# Fitting a minibinder to the loops and strands of a DUF1036 protein

A phenylalanine on a loop of our target, a DUF1036 domain-containing protein from the Terrabacteria group, meets both helices of a 68-residue minibinder. Nearby lie a target tryptophan and the target's N-terminal methionine, while the loop joining the binder's helices runs beside a target strand. All structures and binding changes here are computed predictions, not experimental observations.

Target sequence: MGLHFRNRTNVGLQIVYAYSAPNCEGSNKWSKKGWYKVAPGNTVQVWSGWANGRKFFYYAEDTSGLGRTWSGEFVTPIPSRAFEWCWDTGSTDSRNLGLKKLQVPNQFPPILDYTINLQ

Starting binder: MSEKKRQVLQQLLQYFLQFLRAFAAAQANANANAAGDAEPPSDEDFKKMLKEFLKQMREYYKRKMRQL

Each candidate is built on the running best. Residues belong to the binder unless labelled as the target's.

## The two helices against the target's loops

The first candidate is F19S/A22L, in helix 1. Phe19 rests against target Met1, Trp50 and Leu112, and Ala22 against target Leu112. The pair yields a binder predicted to grip the target far less firmly than the start. No reliable bound arrangement emerges. Lost aromatic surface or crowding at position 22 could be responsible.

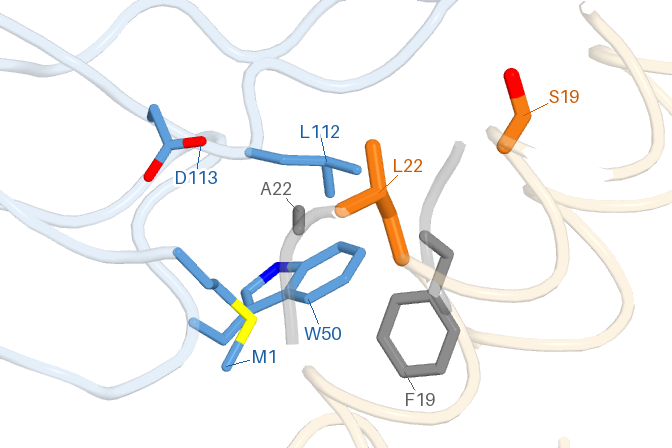
F19S/A22L beside target Met1, Trp50, Leu112 and Asp113, with old side chains gray, new ones orange and target residues blue. Each close-up shows one of several predicted models, with close polar atoms joined by dashes; the discussion ignores those that don't recur across predictions.

In helix 2, E52I/Y60V replaces Glu52, which lies against target Trp50, and Tyr60, which meets target Phe108. Predicted binding worsens sharply, and the binder cannot be placed with confidence. Both newcomers are beta-branched, which may destabilize the helix.

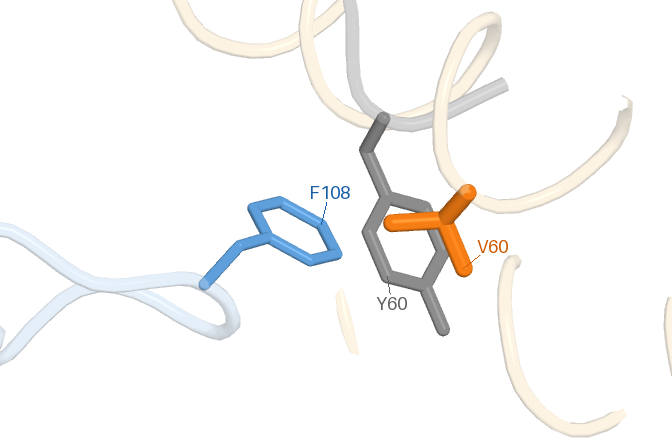
Y60V beside target Phe108.

Q56L changes a helix 2 glutamine that hydrogen-bonds to target Asn52 and touches target Phe108. Predicted affinity goes up, and Q56L is carried forward. Leu56 keeps the ring contact but gives up the hydrogen bond, and Ala38 loses its backbone bond to target Gln45. A compact nonpolar side chain apparently suits this aromatic neighborhood enough to offset both losses.

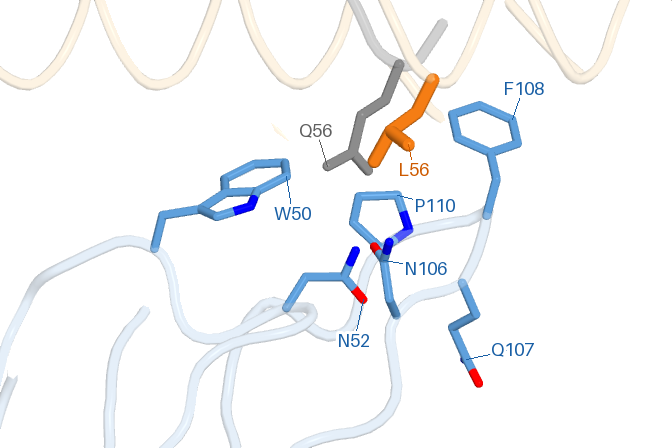
Q56L among target Trp50, Asn52 and Phe108.

F53S/L56K/Y60E alters three neighbors of target Phe108, of which Phe53 also reaches target Trp50 and Pro110. It leaves the modelled hold much looser than that of the running best, with no dependable pose. Polar and charged groups probably make poor partners for these rings.

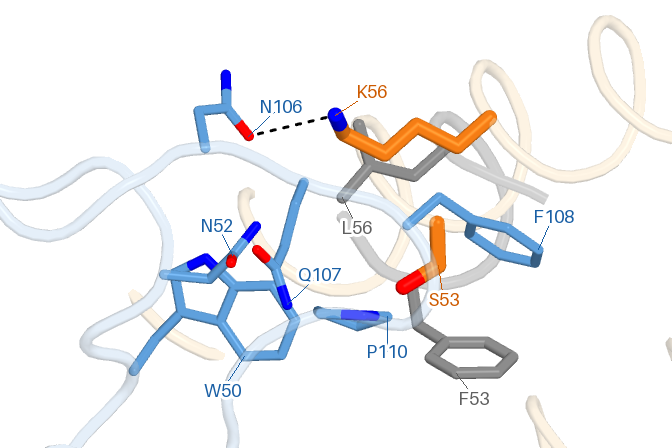
L56K and F53S near target Trp50, Phe108 and Pro110.

Next is F19I alone, where Phe19 now contacts target Met1 and Trp50. This binder is predicted to bind far more weakly than the running best. Ile19 touches target Trp50, Pro110 and Leu112, but Ala22 parts from target Leu112 and Met49 from target Gly49. Being hydrophobic seems insufficient here, and phenylalanine's particular shape probably matters.

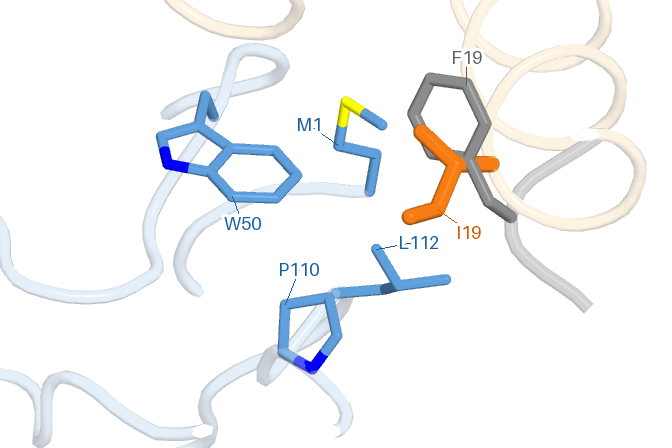
F19I with target Met1, Trp50, Pro110 and Leu112.

## The connecting loop and the helix faces

A35L/P41V changes two loop residues: Ala35 grazes target Val44, and Pro41 grazes target Ser48. In comparison to the running best, this binder shows a loss of predicted affinity. Leu35 finds no lasting partner, while Val41 settles against target Ser48 and contacts form elsewhere. The contacts do not explain the loss.

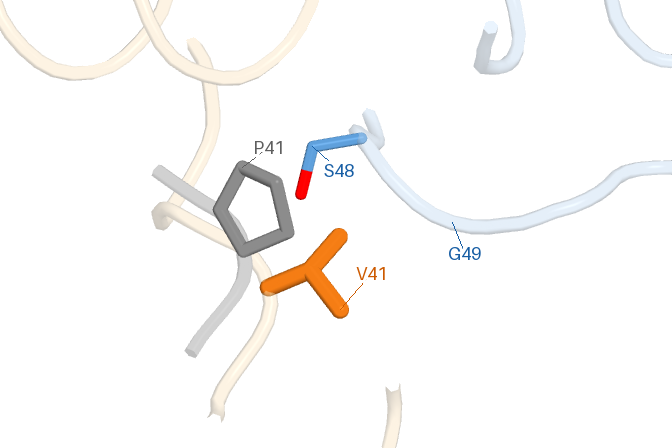
P41V beside target Ser48 and Gly49.

F19W/A35L/M49R/L56F spans both helices and the loop. Phe19 and Met49 share target Met1 and Trp50, Met49 also meets target Gly49, Ala35 brushes target Val44, and Leu56 touches target Phe108. The set yields a binder expected to grip far less firmly, with its placement unresolved. All four side chains grow, so crowding is plausible.

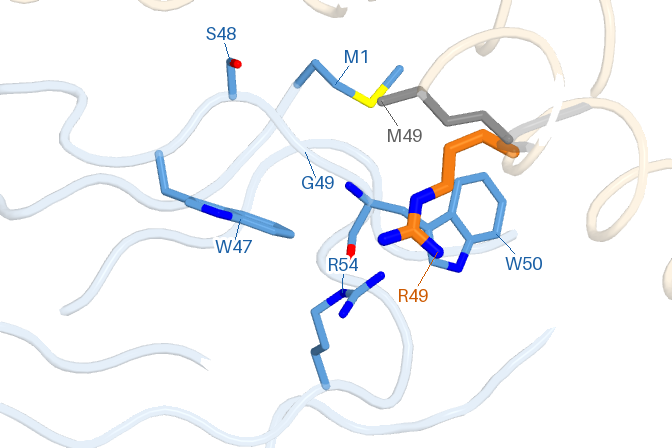
M49R, laid onto the earlier design's pose, near target Met1, Gly49, Trp50 and Arg54.

Y15A/A22F/A38L/P41A replaces Tyr15, against target Phe108 and Pro109; Ala22, against target Leu112; Ala38, against target Gln45 and Trp47; and Pro41, just reaching target Ser48. Computed binding worsens greatly, and no convincing complex forms. Removing the tyrosine ring or enlarging the alanines might each contribute.

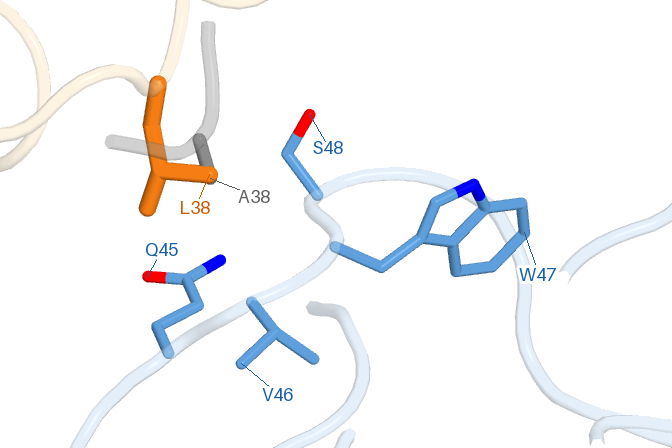
A38L along target Gln45, Val46, Trp47 and Ser48.

E52H/L56F puts rings where Glu52 meets target Trp50 and Leu56 meets target Phe108. Predicted affinity goes down steeply, and the pose is uncertain. There may be too little room for more rings, though neither substitution is isolated.

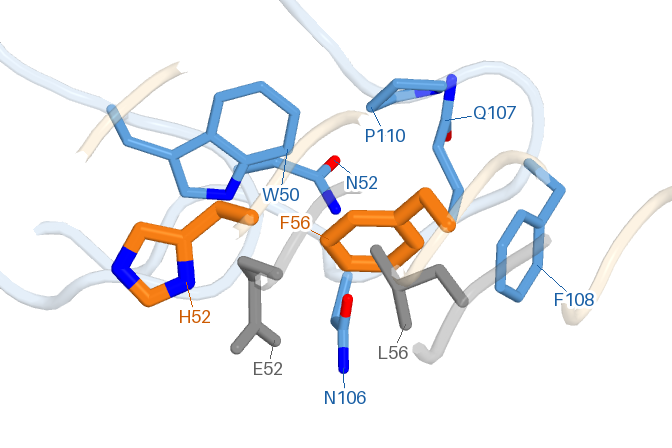
L56F and E52H near target Trp50, Asn52 and Phe108.

In F23A/A26S/A38V/M49E, the outgoing Phe23, Ala26 and Met49 all touch target Met1. Met49 also covers target Gly49 and Trp50, and Ala38 lies on target Gln45 and Trp47. The set leaves the predicted hold tighter and becomes the running best.

Ala23 scarcely reaches target Met1, but Ser26 hydrogen-bonds to the backbone of target Met1 and Ser48. Glu49 leans on target Trp50 and bonds to its backbone. Val38 fits against target Val46 and Ser48, and Asp37 gains backbone hydrogen bonds with target Lys33 and Tyr36. Satisfying exposed backbone groups probably helps, but the credit belongs to the whole set.

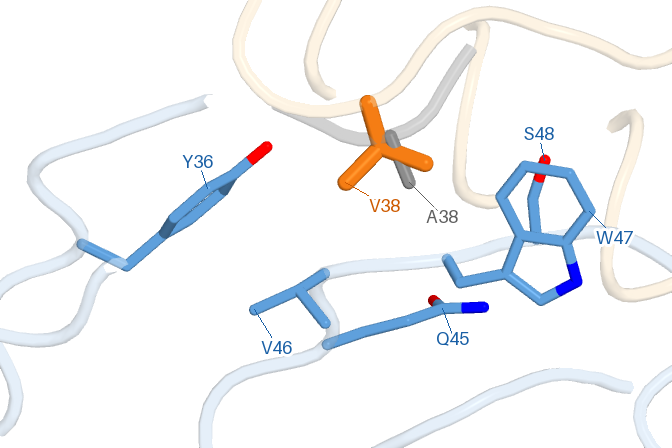
A38V among target Tyr36, Val46, Trp47 and Ser48.

A23I/P41H/E49I/E52Y changes the light contacts of Ala23 with target Met1 and Pro41 with target Ser48, plus both glutamates on target Trp50. This binder is predicted to bind about as strongly as the running best and is not kept. The pose shifts, and His41 hydrogen-bonds to target Tyr19 and Glu84. Meanwhile Phe19 leaves target Trp50, and positions 26, 37 and 49 lose hydrogen bonds. Gains and losses seem to cancel.

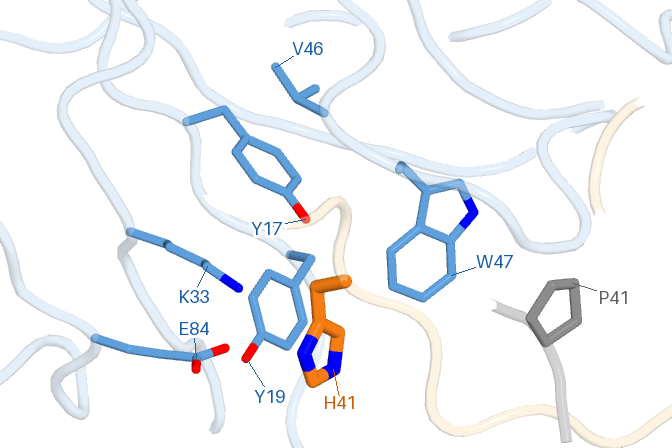
P41H, with the old binder laid onto the new pose, near target Tyr19, Val46, Trp47 and Glu84.

Q18E/E49M/L56Q alters Gln18, which skims target Leu112, and reverts Glu49 and Leu56, both on target Trp50, the latter also on target Phe108. Compared with the running best, this binder shows a loss of computed affinity. Positions 49 and 56 resume their starting contacts, while Ser26 loses its bond to target Ser48 and Asp37 its bond to target Tyr36. Undoing earlier substitutions is the likely cause.

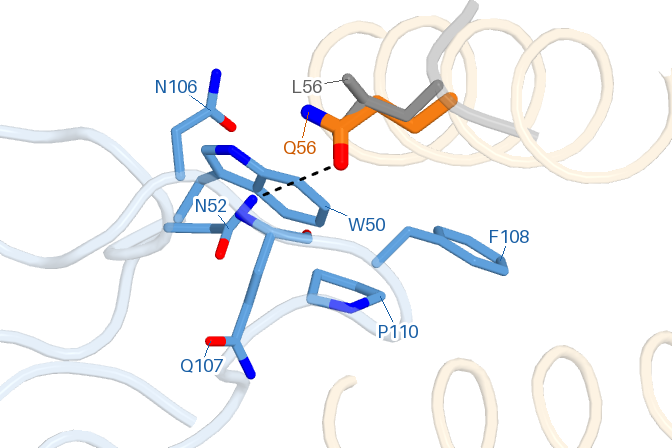
L56Q among target Trp50, Asn52 and Phe108.

F19V/E39A/P41I/E52K replaces Phe19, on target Met1 and Trp50, and Glu52, on that same tryptophan. It also changes Glu39, which has a backbone hydrogen bond with target Ser48, and Pro41, which brushes that serine. It yields a binder predicted to grip much less firmly, with no trustworthy pose. The result with F19I makes the missing ring a reasonable suspect.

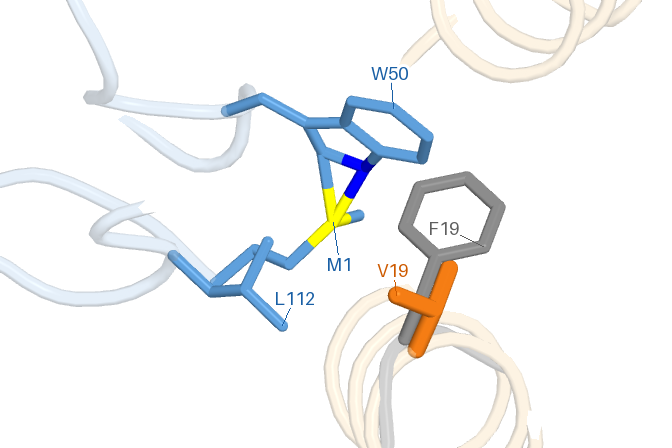
F19V beside target Met1, Trp50 and Leu112.

## The target's N-terminus and the neighboring surface

Q18I/F19Y/S26T/E49D changes Gln18, at the edge of target Leu112; Phe19, on target Met1 and Trp50; and Ser26 and Glu49, both bonded to target backbone. Modelled binding worsens markedly. Tyr19 keeps the same partners, but Thr26 loses the bond to target Met1. Asp49 trades its bond to target Trp50 for a salt bridge with target Arg54. Even conservative substitutions may upset precise hydrogen-bond geometry.

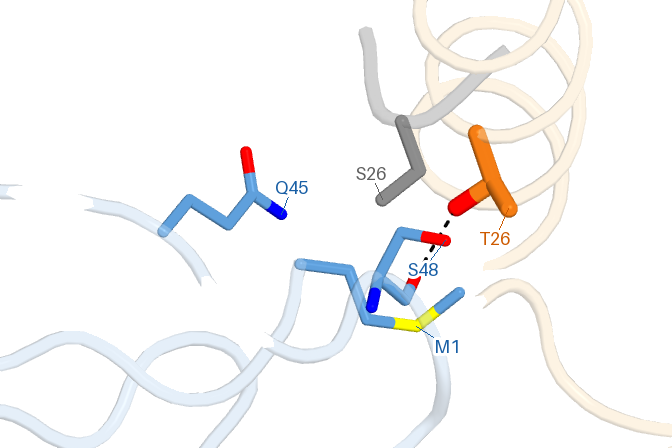
S26T with target Met1, Gln45 and Ser48.

N29R/Y60W replaces Asn29 in helix 1, which hardly reaches target Gln45, and Tyr60, on target Phe108. Predicted affinity goes up, and both substitutions are kept. Arg29 lies along target Gln45 and forms a salt bridge with target Asp113, Ser26 gains a bond to target Gln45, and Trp60 stays on target Phe108. The charge pair, the broader ring or both could account for the gain.

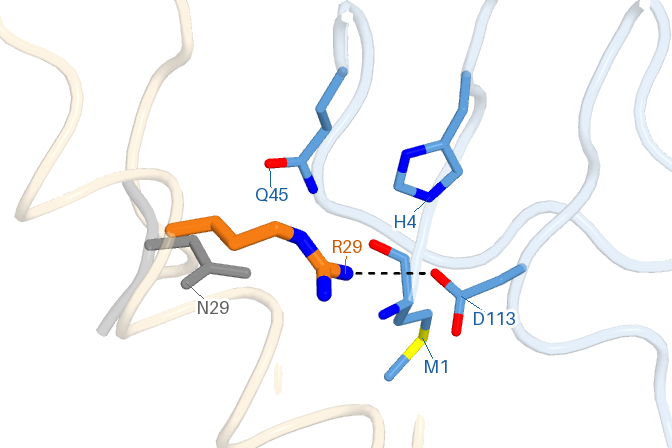
N29R near target Met1, His4, Gln45 and Asp113.

A22S adds a hydroxyl to Ala22, which now touches target Met1 and Leu112 and shares a backbone hydrogen bond with that methionine. It leaves the predicted hold about as it was, so the running best stands. Ser22 adds hydrogen bonds to target Asp113 and the backbone of target Met1. These may only repay the cost of stripping water from the hydroxyl.

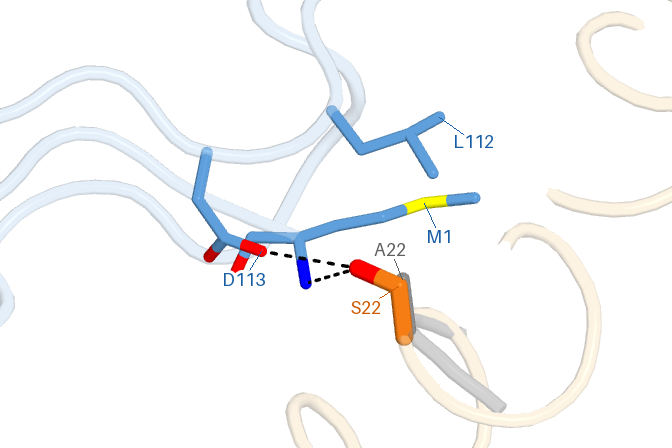
A22S beside target Met1, Leu112 and Asp113.

Consider L56M, where Leu56 contacts target Trp50 and Phe108. This binder is expected to bind more weakly than the running best. Met56 retains only target Phe108, suggesting that branched leucine fits between the rings better than flexible methionine.

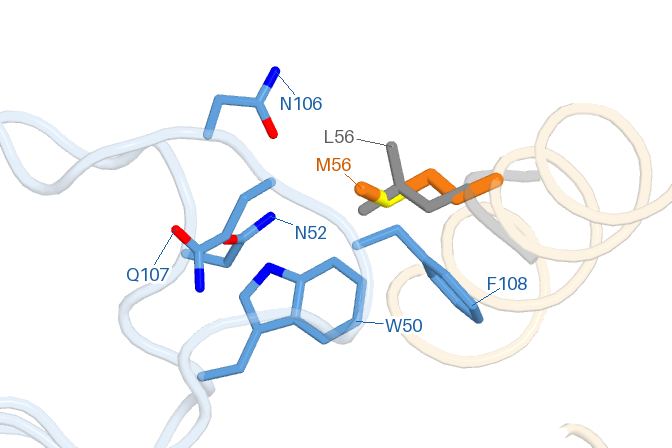
L56M among target Trp50, Asn52 and Phe108.

Q10R/A22S/P41V changes Gln10, which has no persistent target partner; Ala22, on target Met1 and Leu112; and Pro41, now against target Ser48. In comparison to the running best, this binder shows a gain in predicted affinity and takes its place. Ser22 again bonds to target Met1 and Asp113, Val41 rests on target Ser48, and Arg10 makes no steady contact. Glu49 regains its bond to the backbone of target Trp50. A22S alone changes little, and P41V appears earlier in a pair that fares worse, so the contacts do not settle what drives the gain.

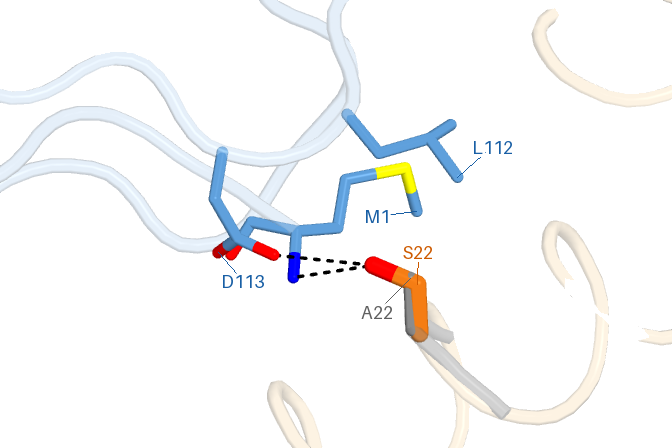
A22S with target Met1, Leu112 and Asp113.

S26Y/D37W/V38S/L56F replaces Ser26, bonded to target Met1, Gln45 and Ser48; Asp37, bonded to target Lys33 and Tyr36; Val38, on target Val46; and Leu56, on target Trp50 and Phe108. It yields a binder predicted to grip far less firmly, with no well-defined pose. Tyrosine may not fit the serine's niche, though any of the four could contribute.

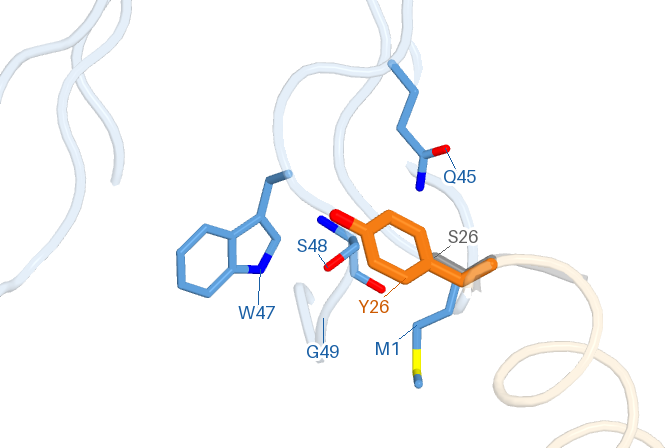
S26Y, laid onto the earlier design's pose, near target Met1, Gln45 and Ser48.

## The whole interface

The overall best carries Q10R/A22S/F23A/A26S/N29R/A38V/P41V/M49E/Q56L/Y60W. It is predicted to bind far better than the start, and its interface is modelled with confidence.

Final binder: MSEKKRQVLRQLLQYFLQFLRSAAASQARANANAAGDVEPVSDEDFKKELKEFLKLMREWYKRKMRQL

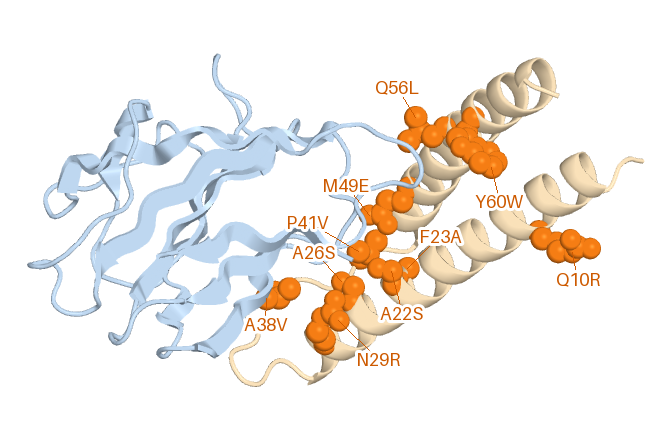
The final complex, with the target pale blue, the binder pale orange and side chains that differ from the start as orange spheres.

The predictions favor a largely nonpolar cover for target Trp50 and Phe108, supplied by binder Tyr15, Phe19, Phe53, Leu56, Met57 and Trp60. Single substitutions give the clearest evidence: phenylalanine over isoleucine at 19, and leucine over glutamine or methionine at 56.

Beside this patch they favor closely fitted polar groups, although the support comes from combined substitutions. Small serines at 22 and 26 bond to the backbone of target Met1, Arg29 reaches target Asp113, and Glu49 bonds to the backbone of target Trp50. In the binder's loop, valines at 38 and 41 lie against target Val46 and Ser48, alongside backbone hydrogen bonds at 37 and 39.

They disfavor every candidate that replaces Phe19, as well as combinations that put bulky side chains at 22 or 26, place phenylalanine at 56, or strip the rings from 15, 53 or 60. New contacts alone do not ensure a predicted gain, so weigh each against what it displaces.